# A nanobody against a DUF3227 domain-containing protein, edit by edit

The target is the DUF3227 domain-containing protein from Candidatus Bathyarchaeota archaeon.

Target sequence: MKNKEFDEILLQVIEQSFAQIGRSMGKVVYHYLERDFSVSRKRIPMNTRTFSACLKAIFGEGTQVLIEMLIVEKLYAEIDTRLQTREDYNFSDYVKKARKIYITKK

Starting nanobody, the first baseline: QVQLQESGGGLVQAGGSLRLSCKASGITLSSYVMTWYRQAPGKERELVALINENGIIITVDSVKGRFTISRDNVQNTVYLEMNNLKPEDTAVYYCNAFDSRTRRKYWGQGTQVTVSS

Predicted structure:
């Protein structure tokens, strides 16, 4: 199912992006996400705004946006799509657009 | 208009220390996420350390405890103090300024760090 496939791709890309910074970064982020925001790792694809809020709480806005753009760049590469950056898009907007592109591809 | 100038690279023996500098012009450093990246031959550019607008620091695991990023807003300069250097730290080190509002990135030219055994 393409929606489930996309969710798995997003989770893999998030994990890969965290691993670039540090081996334990994903575990730390997923711990606080579940403890303080009531979102398990597997539910991130349906809770991207909450994921952003968690990153902001841990790292501050500038770092949150930088990490999110690393994730977005890797996500769009993984689904074989050219990333067109937009100042009015937040993380959730990029993910939503990528999902739509992925599920409508042949 | 925006310029980042790295300096302080060189050849050093393993266990040694270097201090890299990144002097900025055309921007106010405290409004940007300032990052050091490095690129070894044949490898992708990788993040090393950052300091954001609020002074929050992230340092990657491979250099944690050995490298320290800092910022001097008067000199408009970011530093990377590198201690206990290892041959695997050999790379070109790049300074980057990231505007989280516009998503613009500005890069320096890079400075070579070579760590001999």

Residues are numbered sequentially along each chain shown. The structures are computed, and so is every verdict on whether a change strengthens, weakens or keeps binding; nothing here is measured.

## CDR1 and the tip of CDR3

What happens when V33S in CDR1 and K105R in CDR3 are made together?

The mutant ranks far worse, so the baseline keeps V33 and K105. In the baseline, binder V33 sits against target G62 and L66, while binder K105 forms a salt bridge with target E73. The mutant has no reliably predicted placement, so its new contacts cannot be read. Serine is smaller and more polar than valine, which probably suits L66 less well, but the two edits are not separated.

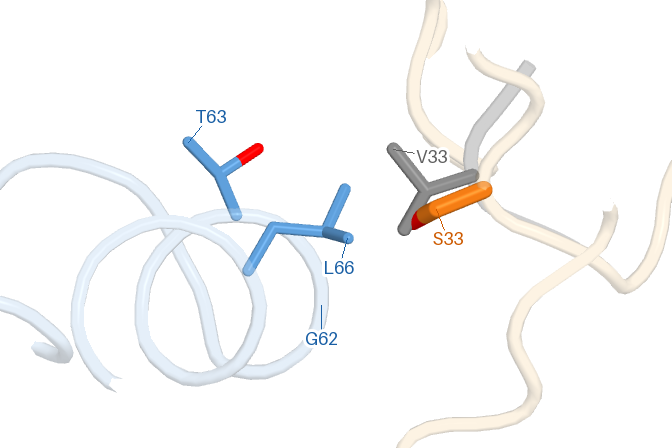
Close-up of V33S, with the old side chain gray, the new one orange and target residues G62, T63 and L66 blue. Throughout, dashed lines are the polar contacts of just the one model drawn; some don't hold up in repeat predictions, and the text doesn't count them.

What does F98L do in CDR3?

Predicted affinity increases by a large margin, and L98 joins the baseline. The contacts hardly explain it: phenylalanine and leucine both rest against target V65 and L66. One inference is that leucine, smaller and not aromatic, fits this greasy spot with less crowding.

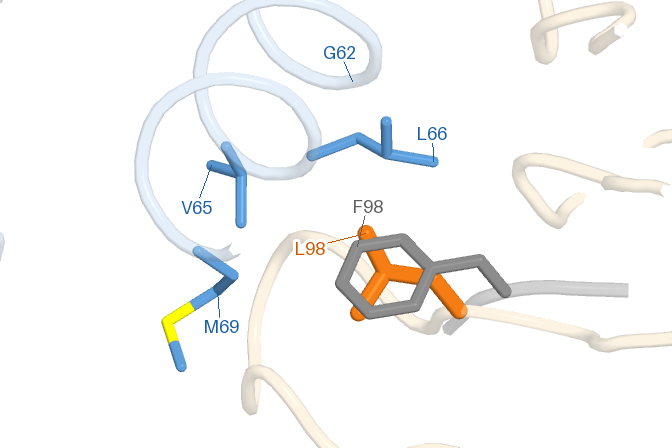
Close-up of F98L, with target residues G62, V65, L66 and M69.

And S30R, back in CDR1?

This edit is predicted to be strongly harmful, and S30 stays. Neither the serine nor the arginine has a steady contact with the target, so the interface offers no explanation. The edit stands alone, however, so the loss belongs to it.

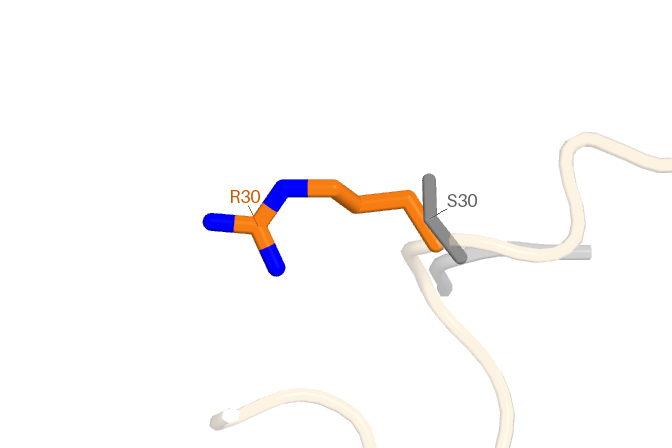
Close-up of S30R, where no target residue is close enough to be drawn.

## CDR2 and CDR1 over the T63 and L66 helix

Can CDR2 take two tyrosines, L50Y and N52Y, alongside R104N in CDR3?

The mutant ranks far worse, and none of the three edits is kept. Y50 touches target T63 as well as L66, the residue L50 already met. N52 loses its hydrogen bond to T63 and, as tyrosine, lies against G62 instead. N104 gains a hydrogen bond to target T85, where R104 had only a slight contact with E87. Elsewhere, binder L47 reaches Q20 and D61 pairs with R23, but I58 lets go of F59. Perhaps the new contacts do not repay the lost polar match at T63, though no single edit can be blamed.

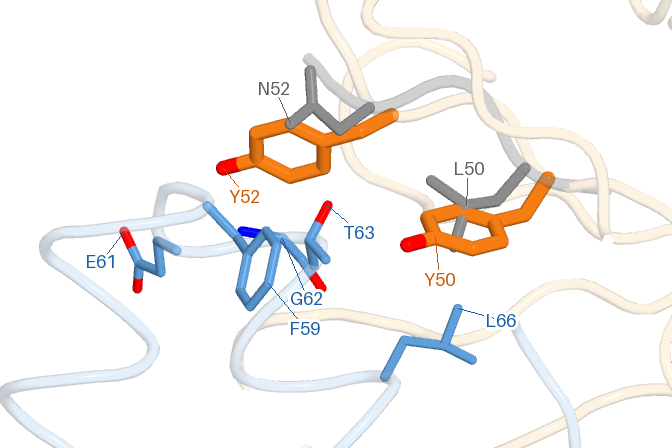
Close-up of L50Y and N52Y, with target residues F59, E61, G62, T63 and L66.

What if CDR1 carries V33G and T35D?

Predicted affinity decreases sharply, and the baseline is unchanged. Before the edits, V33 lies against target G62 and T35 against L66. Afterwards the model gives no dependable placement for the mutant. A likely reason is that aspartate brings a negative charge towards the hydrophobic L66, but glycine also strips away the valine side chain, and the pair is tested only together.

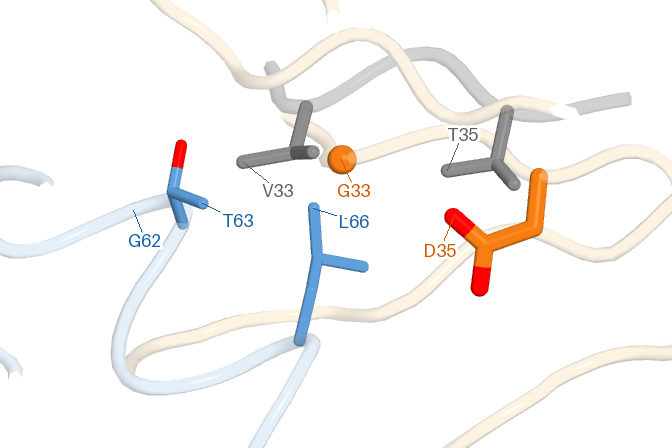
Close-up of V33G and T35D, with target residues G62, T63 and L66.

How does the design respond to V33L in CDR1 with S100L and T102H in CDR3?

It ranks far worse, and all three baseline residues remain. V33 rests on target G62, S100 on V65 and T102 on E87; in the mutant, the binder's position is too uncertain to say what replaces those contacts. All three new side chains are larger than the old ones, so crowding is a reasonable guess, without showing which one matters.

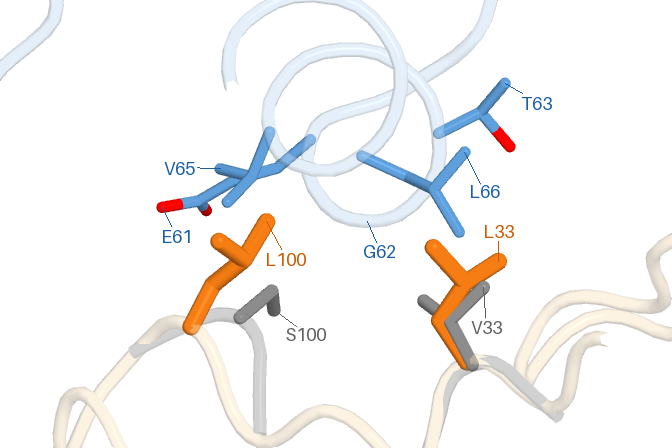
Close-up of S100L and V33L, the variant laid onto the earlier design's pose, with target residues E61, G62, T63, V65 and L66.

## CDR3 along the helix and the N90 loop

What do L98V, R103W and R104Y do as a trio?

The mutant ranks far worse and is set aside. V98 leaves target V65 and L66 for M69. W103 keeps V65 and M69 and adds E68, V72 and Y94, while Y104 loses even the faint contact R104 had with E87. More contact at position 103 evidently does not rescue the mutant. Valine is shorter than leucine, so it may fill the space by V65 and L66 less well, but the other two edits could share the blame.

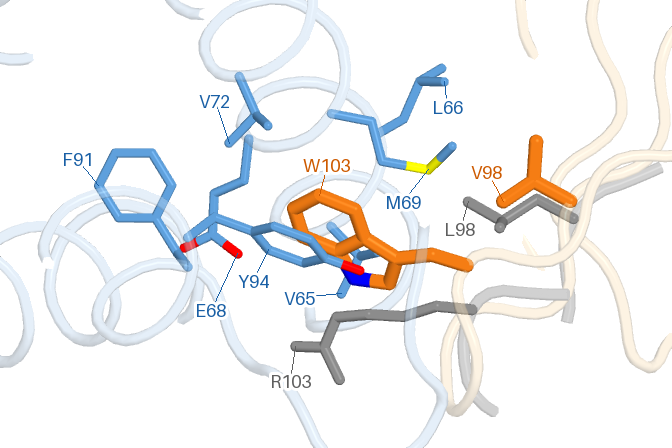
Close-up of R103W and L98V, with target residues V65, L66, E68, M69, V72, F91 and Y94.

Is R103Y any different when made alone?

It is predicted to be very harmful, and R103 stays. This time one edit accounts for the whole loss. In the baseline, R103 lies along target V65 and M69; with tyrosine, no trustworthy placement emerges. Tyrosine lacks arginine's positive charge, a plausible handicap near the acidic E68.

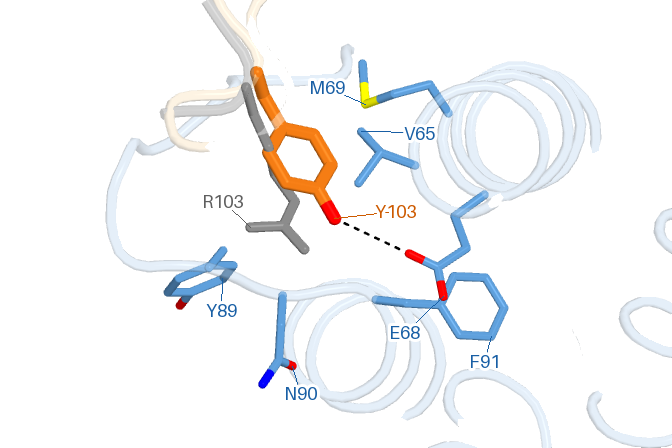
Close-up of R103Y, with target residues V65, E68, M69, Y89, N90 and F91.

What follows from D99N and K105Q, two edits that each remove a charge?

The mutant ranks better, and both edits enter the baseline. That is not obvious from position 105, where lysine's salt bridge with target E73 gives way to a glancing contact from glutamine. Position 99 has no steady contact before or after. In CDR2, L50 and I58 both gain contact with T63. Removing the negative charge of D99 may ease repulsion from the target's nearby glutamates, but the pair is not separated.

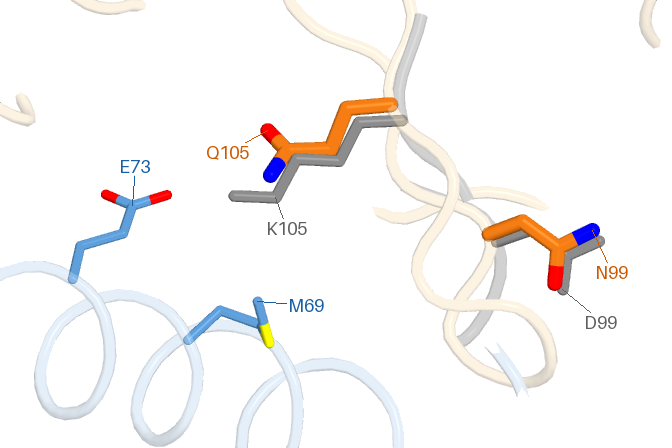
Close-up of K105Q and D99N, with target residues M69 and E73.

## CDR2 and the I21 end of the site

Does N54G matter?

Hardly: the edit is predicted to be harmless, ranking about level with the baseline, which keeps N54. Neither residue has a steady contact with the target. R103 gains contact with target N90, but that brings no visible benefit. A position facing away from the target can plausibly lose a side chain at little cost.

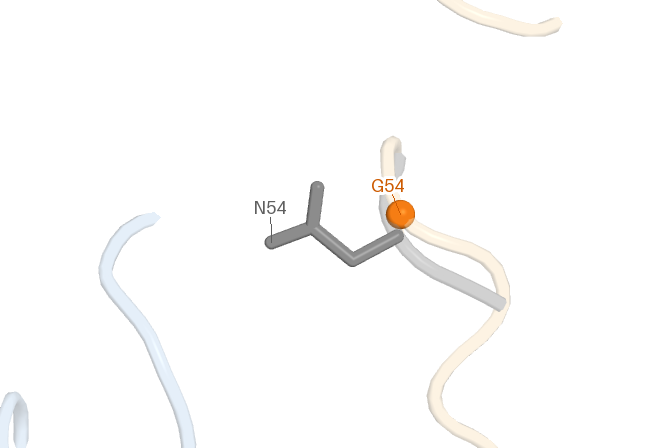
Close-up of N54G, where no target residue is close enough to be drawn.

What about I56S and I58L in CDR2, combined with R101K in CDR3?

Predicted affinity increases, and all three edits are carried forward. I56 only grazed target F59, and S56 has no steady contact. I58 lay against F59 and T63; L58 turns to I21 instead. R101's slight contact with E87 disappears with lysine. Meanwhile binder Y37 meets L70, and R103 meets N90. Leucine against isoleucine is a sound hydrophobic match, which may help, but the gain belongs to the three edits jointly.

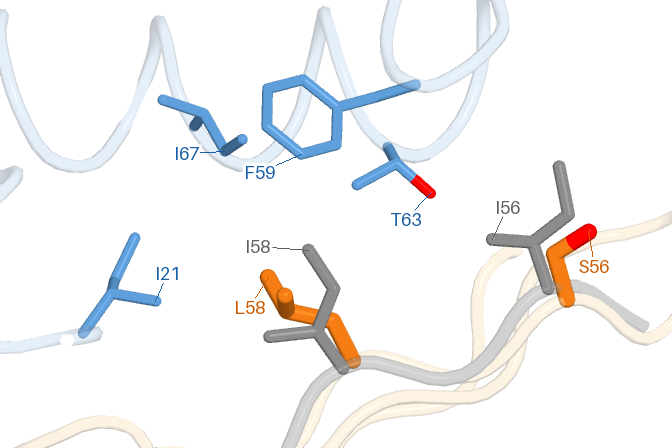
Close-up of I58L and I56S, with target residues I21, F59, T63 and I67.

## CDR3 and the target's glutamates

Could a greasy residue serve at position 103, with R103L and Q105T?

The mutant ranks far worse, and the baseline holds. R103 now lies against target V65 and N90 and forms a salt bridge with E68. L103 touches L66, I67 and L70 instead, and position 105 moves from a light contact with E73 to one with I21. The whole binder is predicted to sit differently. Leucine has no charge to pair with E68, a likely part of the loss, although Q105T changes too.

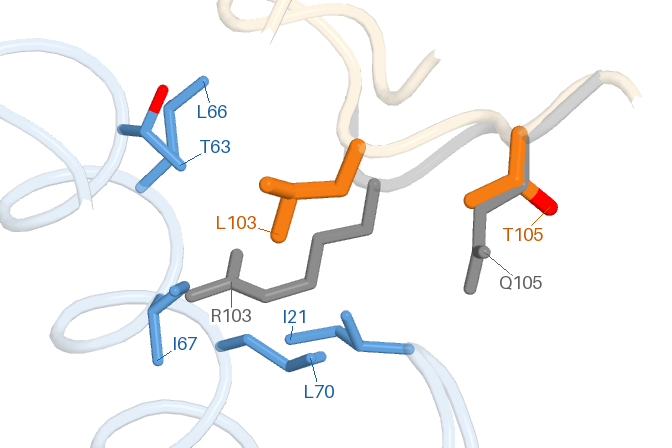
Close-up of R103L and Q105T, the old binder laid onto the new pose, with target residues I21, T63, L66, I67 and L70.

What do two aromatic edits, L98F and R104Y, bring?

They make the mutant rank worse, so L98 and R104 remain. F98 keeps target V65 and L66 and adds M69. R104, however, holds a salt bridge with E87 that Y104 cannot form, being uncharged, and this may be what costs the mutant. T35 also loses L66, and R103 loses N90. The two edits are not tested apart.

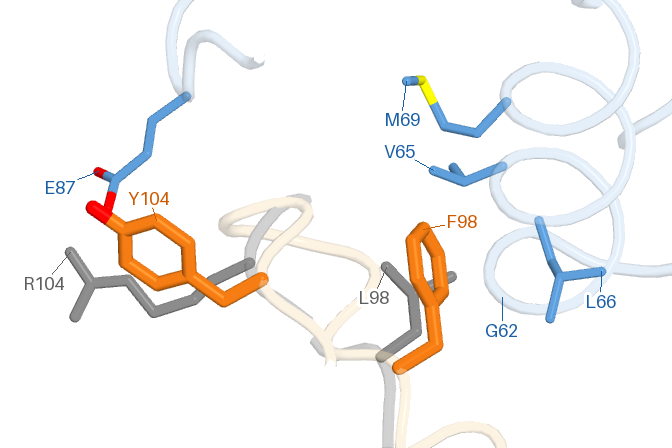
Close-up of L98F and R104Y, with target residues G62, V65, L66, M69 and E87.

## CDR2 and CDR3 together

How does the pair L50F and L98I fare?

It ranks far worse, and both leucines stay. F50 matches L50's contacts with target T63 and L66, but I98 has only a loose hold on V65 and L66, and T35 loses L66. Isoleucine branches closer to the backbone than leucine, so it may reach this surface less well; L50F could still contribute.

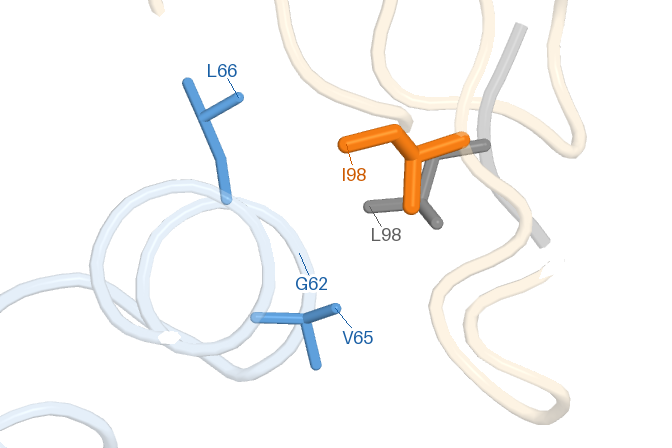
Close-up of L98I, with target residues G62, V65 and L66.

And if the aromatics go into CDR2, as L50Y and L58F?

The mutant ranks worse, and the baseline does not change. The edited positions keep their partners: Y50 meets target T63 and L66, and F58 meets I21. The losses are nearby, where T35 leaves L66 and D61 gives up its backbone-to-backbone hydrogen bond with I21. The bulkier rings may push neighbours out of place, though which ring is responsible stays open.

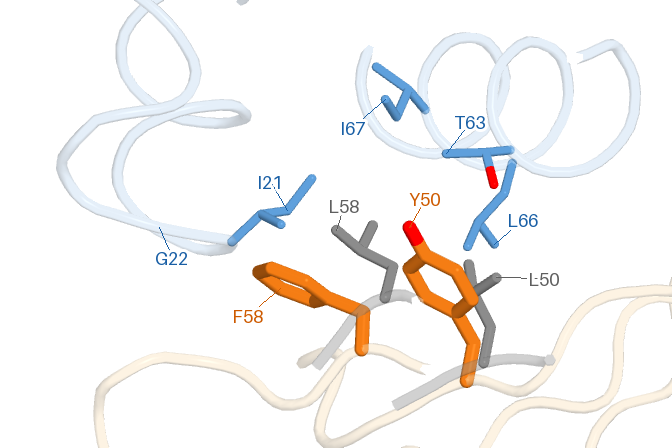
Close-up of L50Y and L58F, with target residues I21, G22, T63, L66 and I67.

Is E53M, also in CDR2, worth making?

It is predicted to be harmless, ranking about the same, and E53 is retained. Methionine rests on target G62, which glutamate only brushed, and N52 touches G62 too. Glycine offers little surface to grip, which may be why the extra contact earns nothing.

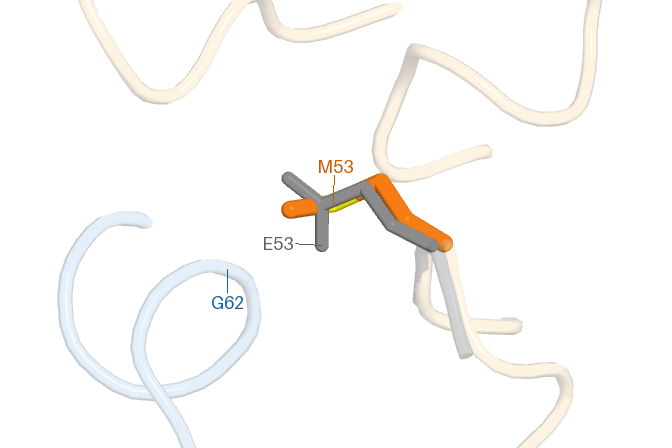
Close-up of E53M, with target residue G62.

What becomes of CDR3 with L98I, S100H and R104Q?

Predicted affinity decreases greatly, and the baseline stands. I98 shifts from target V65 and L66 to M69. S100 trades its contact with V65 for faint ones with E61, G62 and V65 as histidine. R104's salt bridge with E87 vanishes, since glutamine is uncharged, a probable cost. Binder E53 gains a hydrogen bond to the backbone of G62 but also sits near the like-charged E61. The three effects cannot be separated.

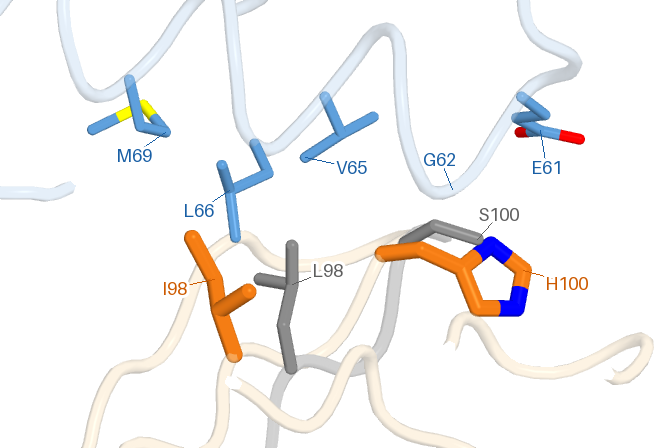
Close-up of L98I and S100H, with target residues E61, G62, V65, L66 and M69.

The overall best is therefore the baseline carrying F98L, D99N, K105Q, I56S, I58L and R101K. It ranks far better than the starting nanobody.

Best design: QVQLQESGGGLVQAGGSLRLSCKASGITLSSYVMTWYRQAPGKERELVALINENGSILTVDSVKGRFTISRDNVQNTVYLEMNNLKPEDTAVYYCNALNSKTRRQYWGQGTQVTVSS

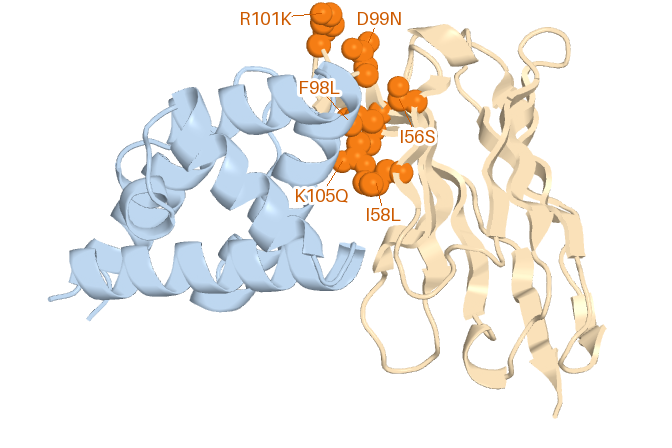
The whole final complex, with the target pale blue, the binder pale orange and the side chains that differ from the start shown as orange spheres.

## What this target wants from a binder

The predictions favor a hydrophobic centre flanked by positive charge. Binder L98, against target V65 and L66, is the clearest case: replacing phenylalanine with leucine helps on its own, and mutants with valine, isoleucine or phenylalanine there all rank worse, though in company with other edits. V33, L50 and L58 support the same greasy surface through G62, L66, T63 and I21. Small or bulkier swaps at V33 and aromatic ones at L50 appear only in losing combinations, so keeping these residues is the cautious choice.

At position 103, arginine is favored for reaching E68 and the N90 loop. Tyrosine fails there alone, and tryptophan and leucine fail in combinations. R104 seems useful opposite E87, since every mutant that replaces it ranks worse, again never by itself. N52, with its hydrogen bond to T63, and the small S100 beside V65 also look worth keeping, with the same doubt.

Not every charge pays: the salt bridge from K105 to E73 is given up in a mutant that ranks better. Nor does every added contact help, as E53M and R103W show. N54 and E53 tolerate the single edits tried, whereas S30R is best avoided even though the contacts do not say why.